Designing a helical minibinder against an Aerococcus oxidoreductase

A binder at this site must cover scattered hydrophobic side chains while accommodating the acids, lysines and histidines among them. Burying a polar group costs it its water, so a close fit must also supply suitable partners. The target is an NAD(P)H-dependent oxidoreductase from Aerococcus sp. YH-aer221. All structures and binding outcomes here are predicted by computer, not measured in a laboratory.

Target sequence: MKKIIGIVGSGSKGSTNEKLIKVIKENYQEKFDIDILFPKDWPVFDKNFEKDLPNSVLAAAKAIETADGVIISAAEYDHSIAAVLSNALAWLSFTHYPLVNKPVLTMGTSYGRLGSSRAQTHLHQALQAPQIHAAVMPGEAFLLSYALQDFDDQGRLVDNEYKARLDDLMIRFDDFIQWNNNLDQEKNAAKQRAHKYDLDYTFNKEVDA

Starting design, 72 residues: SEEDEISLYYAETQIFKAKVLIEDLRRNGRNPKRVARARDLLERAISRAEKVDSPEAAELIAEARSLLAELQ

In silico complex, binder last:
């Protein structure tokens, strides 16, 4: 059984991005043990080294570091990811690099027809940053359009075509995690490159406050 | 316990950040503000790891103390 961290990339309580991750947690619990993170409650990122790191961020970073994979469900606001998700990524890039070479599956929901396609583009770009450098599963993003209609009163996904696509997606993610785990030596090298990036660019170009 | 694991991860994170500052000091010369910051990070790591009774905590404490000695 693989351990997965689900990240709800929305600032709204009860969002359809939360419902999507909860559906995955319930429907695939024989293959995946999914713990869900809600970064909307994390403090605003601050690069001040004199402050203690928030316990919520530390717990999340540790959980992600020990997980086999991560699922990120991203809301779209003005064609971008939600501020709470950007904030979470900033915190995680400031810790012990828990996302570096971590298998990541991205998805999203939209209340309208547009889906979260622009938000997915920005998310994928952010996940390529050297201190994040996630192993994002390639292919079409899983996007729910008109997402308010996709869930019943019990929070279950009602459309059989979406269910079938999600079944196929989760099989592919399971295989992707297994394939990525066979590159364990590359994970150590990637963390050393993230460390060197901090030495060469983050601290040498830091504006003294 | 979960709280112990979080405490050790906190200590690891502070030691990592201190190492980055120590490398900066080696490359670019001593900066009193950055020396003080590195020392504070290492002292916080020790304080937090001392709450955990484990071989892992002892290793982190020893590493942090070695780095503190280097800063002198």
């Amino acid at each position: 059984m693989k351990k997965i961290i689900g990240i709800v990339g929305s600032g709204s309580k009860g969002s359809t991005n939360e419902k999507l991750i909860k559906v995955i947690k319930e429907n695939y619990q024989e293959k995946f043990d999914i713990d869900i993170l809600f970064p909307k409650d994390w403090p605003v990122f601050d690069k001040n080294f004199e402050k203690d790191l928030p316990n919520s961020v530390l717990a999340a970073a540790k959980a992600i570091e020990t997980a086999d994979g991560v699922i990120i469900s991203a809301a779209e606001y003005d064609h971008s990811i939600a501020a709470v998700l950007s904030n979470a990524l900033a915190w995680l890039s400031f810790t012990h690099y828990p996302l570096v070479n971590k298998p990541v599956l991205t998805m999203g929901t939209s209340y309208g027809r547009l889906g979260s396609s622009r938000a997915q583009t920005h998310l994928h770009q952010a996940l390529q940053a050297p201190q994040i450098h996630a192993a994002v599963m390639p292919g079409e993003a899983f996007l729910l359009s008109y997402a308010l209609q996709d869930f019943d009163d019990q929070g279950r996904l009602v459309d059989n075509e979406y269910k079938a696509r999600l079944d196929d997606l989760m099989i592919r993610f399971d295989d992707f995690i297994q394939w990525n785990n066979n590159l364990d030596q590359e994970k150590n090298a990637a963390k050393q490159r993230a460390h060197k990036y901090d030495l060469d660019y983050t601290f040498n170009k830091e504006v003294d406050a | 316990s979960e709280e112990d694991e979080i405490s050790l991860y906190y200590a690891e994170t502070q030691i990592f950040k201190a190492k980055v500052l120590i490398e900066d000091l080696r490359r670019n010369g001593r900066n009193p503000k950055r020396v003080a910051r590195a020392r504070d990070l290492l002292e916080r790591a020790i304080s937090r790891a001392e709450k955990v009774d484990s071989p892992e905590a002892a290793e982190l404490i020893a590493e942090a103390r070695s780095l503190l000695a280097e800063l002198q």

Each candidate is made from the best design so far and compared with it. Edited residues always belong to the binder, whose first and second helices face the target.

1. Tyr10 to Phe and Glu23 to Trp are made in the first helix, and predicted affinity falls. Tyr10 hydrogen-bonds to target Asp52 and rests on Leu58, while Glu23 lies against target Leu199. Phenylalanine lacks the bonding hydroxyl and tryptophan adds bulk, but without a reliable model of the complex neither can be singled out.

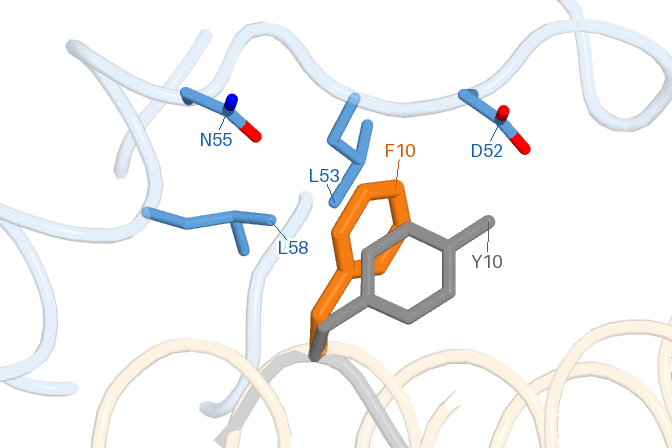
Tyr10 to Phe near target Asp52, Leu53, Asn55 and Leu58, with the old side chain gray, the new one orange and target residues blue. The close-ups each come from a single predicted structure, whose polar contacts are dashed; the text counts only contacts that most of the models share.

2. With Lys33 to Phe and Arg34 to Leu in the second helix, predicted affinity drops. Lys33 only grazes target Ala209, but Arg34 forms a salt bridge with target Asp208 that leucine cannot make. Losing that pairing may matter, although the candidate's placement is too uncertain to tell.

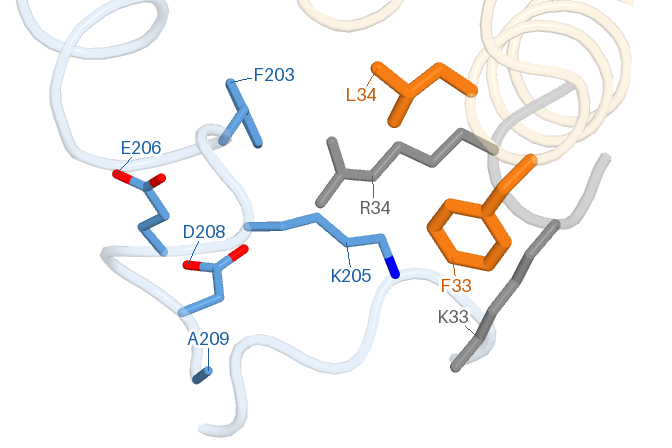
Lys33 to Phe and Arg34 to Leu near target Phe203, Glu206, Asp208 and Ala209.

3. Phe16 to Ser, Lys33 to Phe and Arg44 to Lys leave predicted affinity about level. Serine gives up the ring that covers target His96, Tyr97 and His195, while lysine keeps the charge that pairs position 44 with target Asp52. No dependable binding geometry emerges to explain the tie, and the starting design stays.

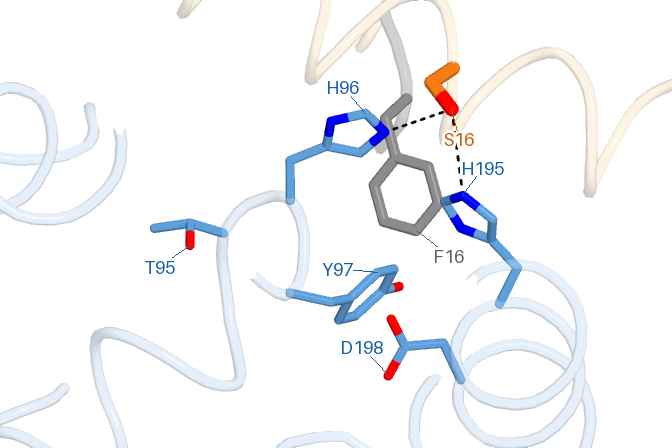
Phe16 to Ser near target His96, Tyr97 and His195.

4. Tyr10 to Gln is made alone, and predicted affinity rises. Where tyrosine bonded to target Asp52, glutamine packs against Asp52, Leu53 and Leu58 and hydrogen-bonds to the Leu53 backbone. A flexible amide plausibly suits the exposed peptide groups of this loop. The binder also shifts, gaining hydrogen bonds from its Gln14 to target Asp52 and its Arg44 to the target Phe49 backbone. The edit is kept.

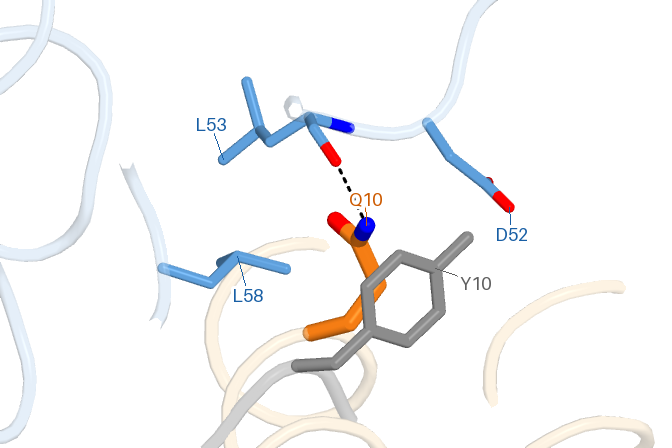
Tyr10 to Gln near target Asp52, Leu53 and Leu58.

5. Gln10 to Tyr, paired with Arg27 to Ser in the first helix, brings little change in predicted affinity. Tyrosine now bonds to the backbone of target Lys51 and still covers Leu58, while serine loses a glancing contact with target Leu199. Binder Arg37 gains a salt bridge to target Glu50. Such rearrangements may offset the loss of glutamine, but neither edit is adopted.

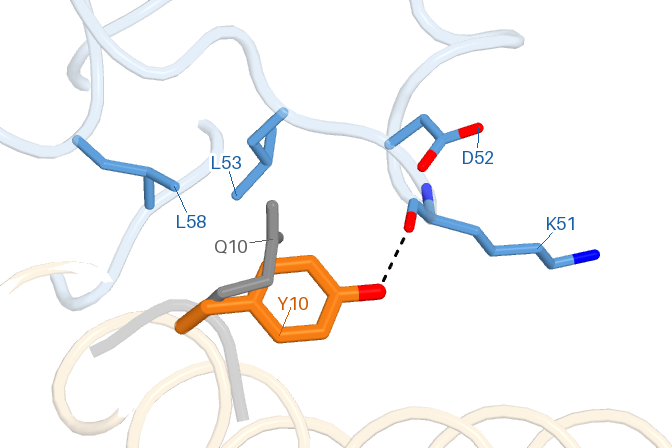
Gln10 to Tyr near target Lys51, Asp52, Leu53 and Leu58.

6. Glu23 to Val, Asp24 to Ser and Arg27 to Glu together lower predicted affinity. The original residues line the first helix beside target Leu199, with Asp24 making the firmest contact. Valine and serine favor helices only weakly, and Glu27 reverses a charge near target Asp200. The complex is not modelled reliably enough to test either explanation.

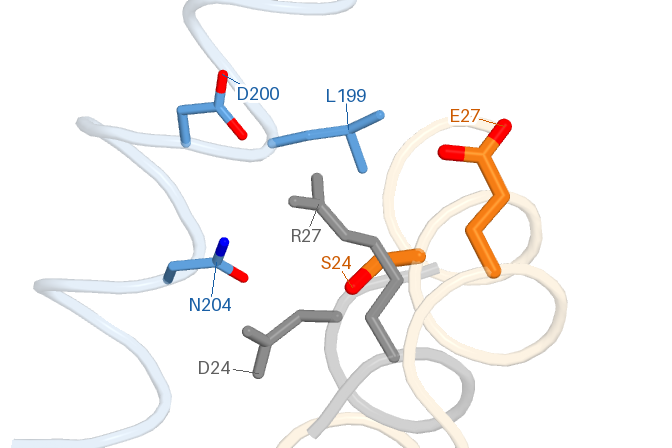
Asp24 to Ser and Arg27 to Glu near target Leu199, Asp200 and Asn204.

7. Predicted affinity falls with Thr13 to His, Gln14 to Ala and Arg44 to Gln. Thr13 sits against target Leu53 and Thr95, where a ring may be hard to fit. The other edits remove the Gln14 hydrogen bond and the Arg44 salt bridge to target Asp52. With no trustworthy placement for the candidate, the cause stays open.

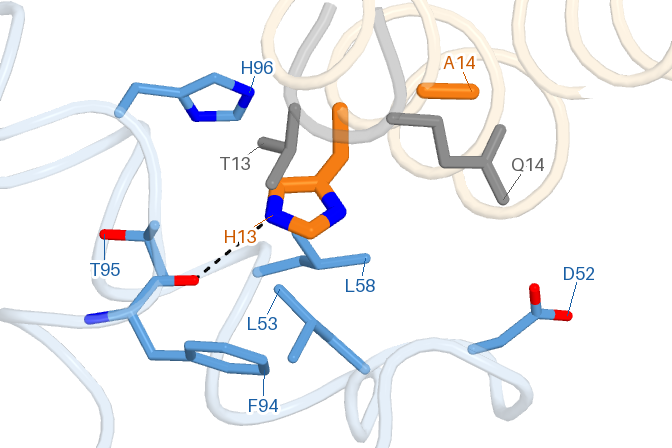
Thr13 to His and Gln14 to Ala near target Asp52, Leu53, Thr95 and His96.

8. Arg34 to Trp leaves predicted affinity essentially unchanged. By this stage the arginine only brushes target Phe203 and Asn204, and tryptophan finds no lasting partner. A large hydrophobic ring apparently offers little when it has nothing to cover. Arg34 stays.

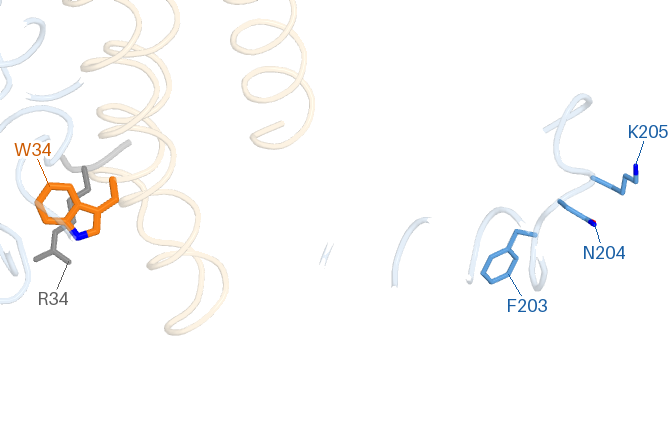
Arg34 to Trp near target Phe203, Asn204 and Lys205.

9. When Phe16 to Met is combined with Arg44 to Glu, predicted affinity declines. Phe16 rests on target His96, and methionine lacks its flat face. Glutamate puts a negative charge where arginine met the acidic target residues Glu50 and Asp52. Repulsion is a reasonable guess, but the edits are not separated and the modelled complex is uncertain.

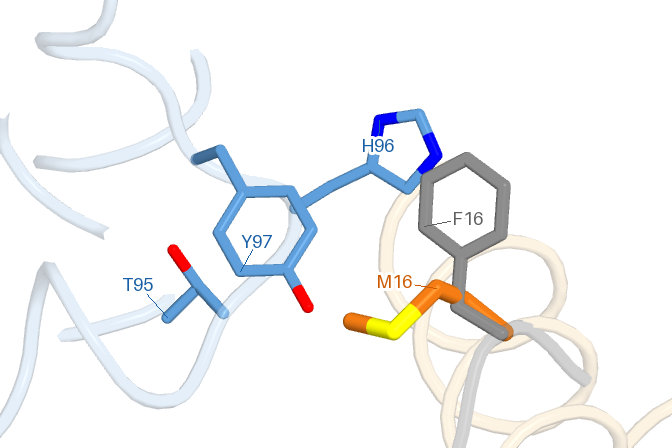
Phe16 to Met near target Thr95, His96 and Tyr97.

10. Thr13 to Ile, Leu21 to Thr and Asn31 to Arg raise predicted affinity. Isoleucine keeps threonine's contacts with target Leu53 and Thr95 and also reaches His96, suggesting that a larger branched hydrocarbon fills this space better. Thr21 gives up leucine's contact with target Phe203, and Arg31, in the binder's connecting loop, just reaches target Asn204. All three edits are carried forward, with no way to divide the credit.

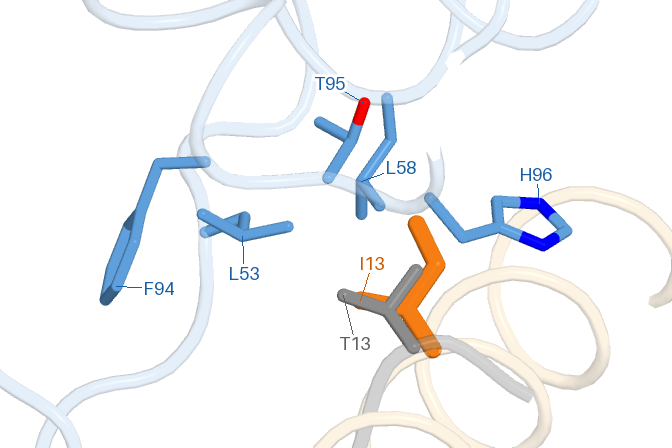
Thr13 to Ile near target Leu53, Phe94, Thr95 and His96.

11. Val20 to Thr follows in the first helix, and predicted affinity increases. Both side chains pack against target His195, Leu199 and Phe203, and nearby binder Glu23 gains a hydrogen bond to His195. Threonine keeps valine's shape while adding a hydroxyl, which may suit this partly polar surface, though it shows no hydrogen bond to the target itself. The edit is retained.

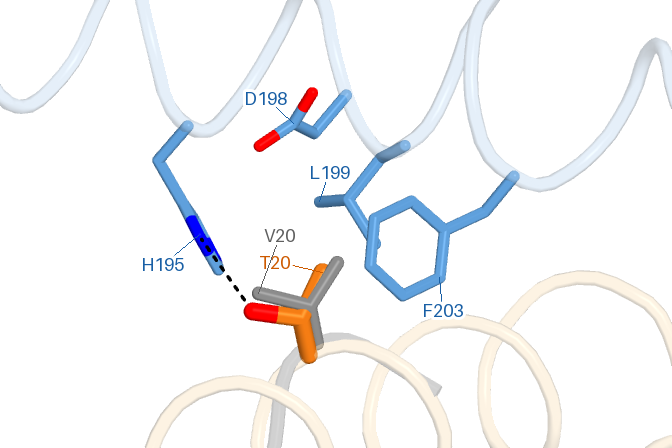
Val20 to Thr near target His195, Asp198, Leu199 and Phe203.

12. With Ile6 to Leu and Arg44 to His, predicted affinity rises sharply. Leucine keeps isoleucine's contacts with target Leu58 and Ala59 and adds Asn55. Histidine gives up arginine's salt bridge to target Asp52 and its bond to the Phe49 backbone, and lies against Lys51 instead. The binder shifts so that its Gln10 and Gln14 also meet Lys51, and Gln10 bonds to the target Glu50 backbone. A better fit around this loop may outweigh the lost ion pair, though neither edit is tested alone. Both are kept.

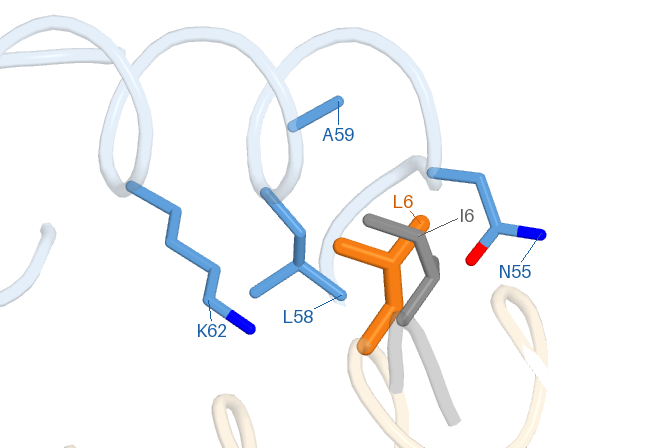
Ile6 to Leu near target Asn55, Leu58, Ala59 and Lys62.

13. Gln10 to Asn makes predicted affinity fall. Glutamine hydrogen-bonds to the target backbone at Glu50 and Leu53. Asparagine, one methylene shorter, still touches target Leu53 and Leu58 but bonds to the Lys51 backbone instead. Since the amide group is the same, reach is the likely difference.

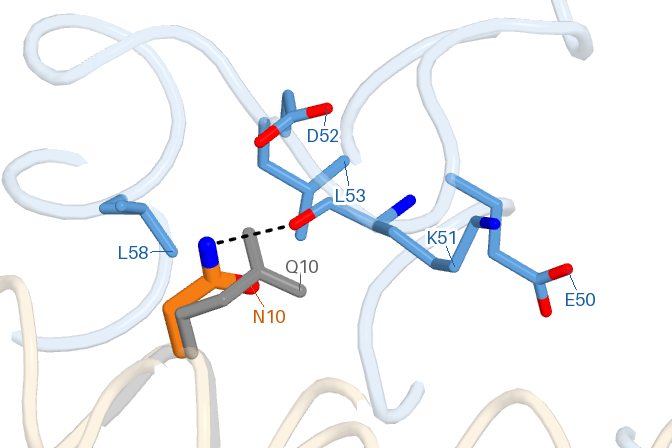
Gln10 to Asn near target Glu50, Lys51, Leu53 and Leu58.

14. After Leu6 to Arg, predicted affinity falls steeply. Arginine hydrogen-bonds to target Asn55 but abandons Leu58 and Ala59, and the salt bridge between binder Glu5 and target Lys62 disappears. Isoleucine and leucine both cover this hydrophobic patch, and a new hydrogen bond seems a poor exchange for that packing.

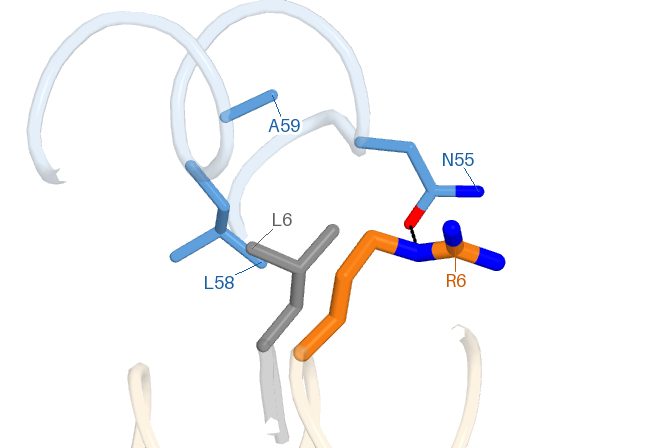
Leu6 to Arg near target Asn55, Leu58 and Ala59.

15. Gln14 to Asp, Thr21 to Ile and Gln72 to Asn cause a large fall in predicted affinity. Ile21 packs against target Leu199, which threonine only skimmed, and position 72 stays clear of the target. Asp14, however, loses glutamine's contact with target Lys51, and binder Gln10 loses its bond to the Glu50 backbone. A short acid may sit badly beside this acidic loop, but its share of the effect is unknown.

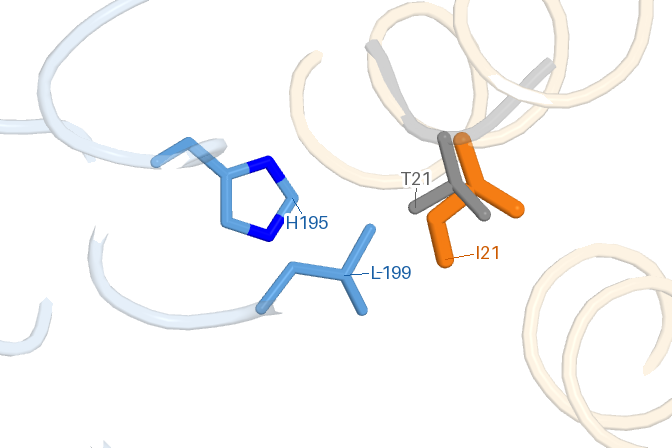
Thr21 to Ile near target His195 and Leu199.

16. Glu3 to Arg and Asp40 to Tyr lower predicted affinity greatly. Position 3 has no stable target contact in either form. Asp40, in the second helix, forms a salt bridge with target Lys51, whereas tyrosine packs against Glu50 and bonds to its backbone. The binder shifts, its Gln10 loses target Glu50 and Lys51, and its Glu5 parts from target Lys62. The lost Asp40 pairing is a likely cause, although Arg3 could also alter the electrostatics near Lys62.

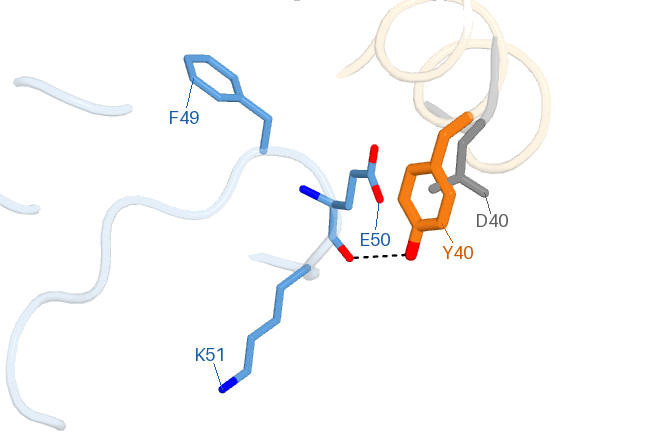
Asp40 to Tyr near target Phe49, Glu50 and Lys51, with the old binder laid onto the new pose.

The best design overall is candidate 12, which carries Leu6, Gln10, Ile13, Thr20, Thr21, Arg31 and His44. Its interface is modelled with confidence, and its predicted affinity is far above that of the starting design.

Final sequence: SEEDELSLYQAEIQIFKAKTTIEDLRRNGRRPKRVARARDLLEHAISRAEKVDSPEAAELIAEARSLLAELQ

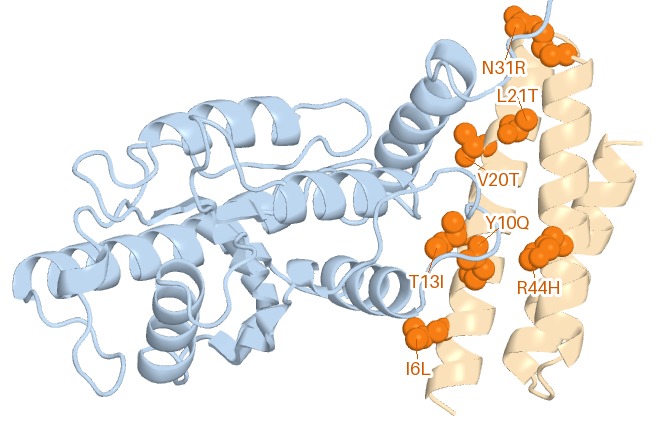
The whole final complex, with the target pale blue, the binder pale orange and side chains that differ from the start as orange spheres.

The predictions favor a first helix that alternates hydrophobic packing with well-placed polar groups. Binder position 6 suits an aliphatic side chain such as leucine over target Leu58 and Ala59. Position 10 suits glutamine, long enough to bond to the backbone at target Glu50 and Leu53, and position 20 prefers threonine to valine beside target His195. With less direct evidence, the models support Ile13 and Phe16 against target His96, and Gln14, Asp40 and His44 around target Lys51.

Complementary charges complete the modelled interface: binder Glu5 pairs with target Lys62, Lys17 and Arg37 with target Glu50, Asp24 with target Lys196, Arg34 with target Asp200, and Arg48 with target Asp52. The predictions argue most directly against arginine at position 6 and a shortened amide at position 10. From combined edits, they also caution against an acid at position 14 or 44, and against replacing Asp40 with a bulky neutral ring.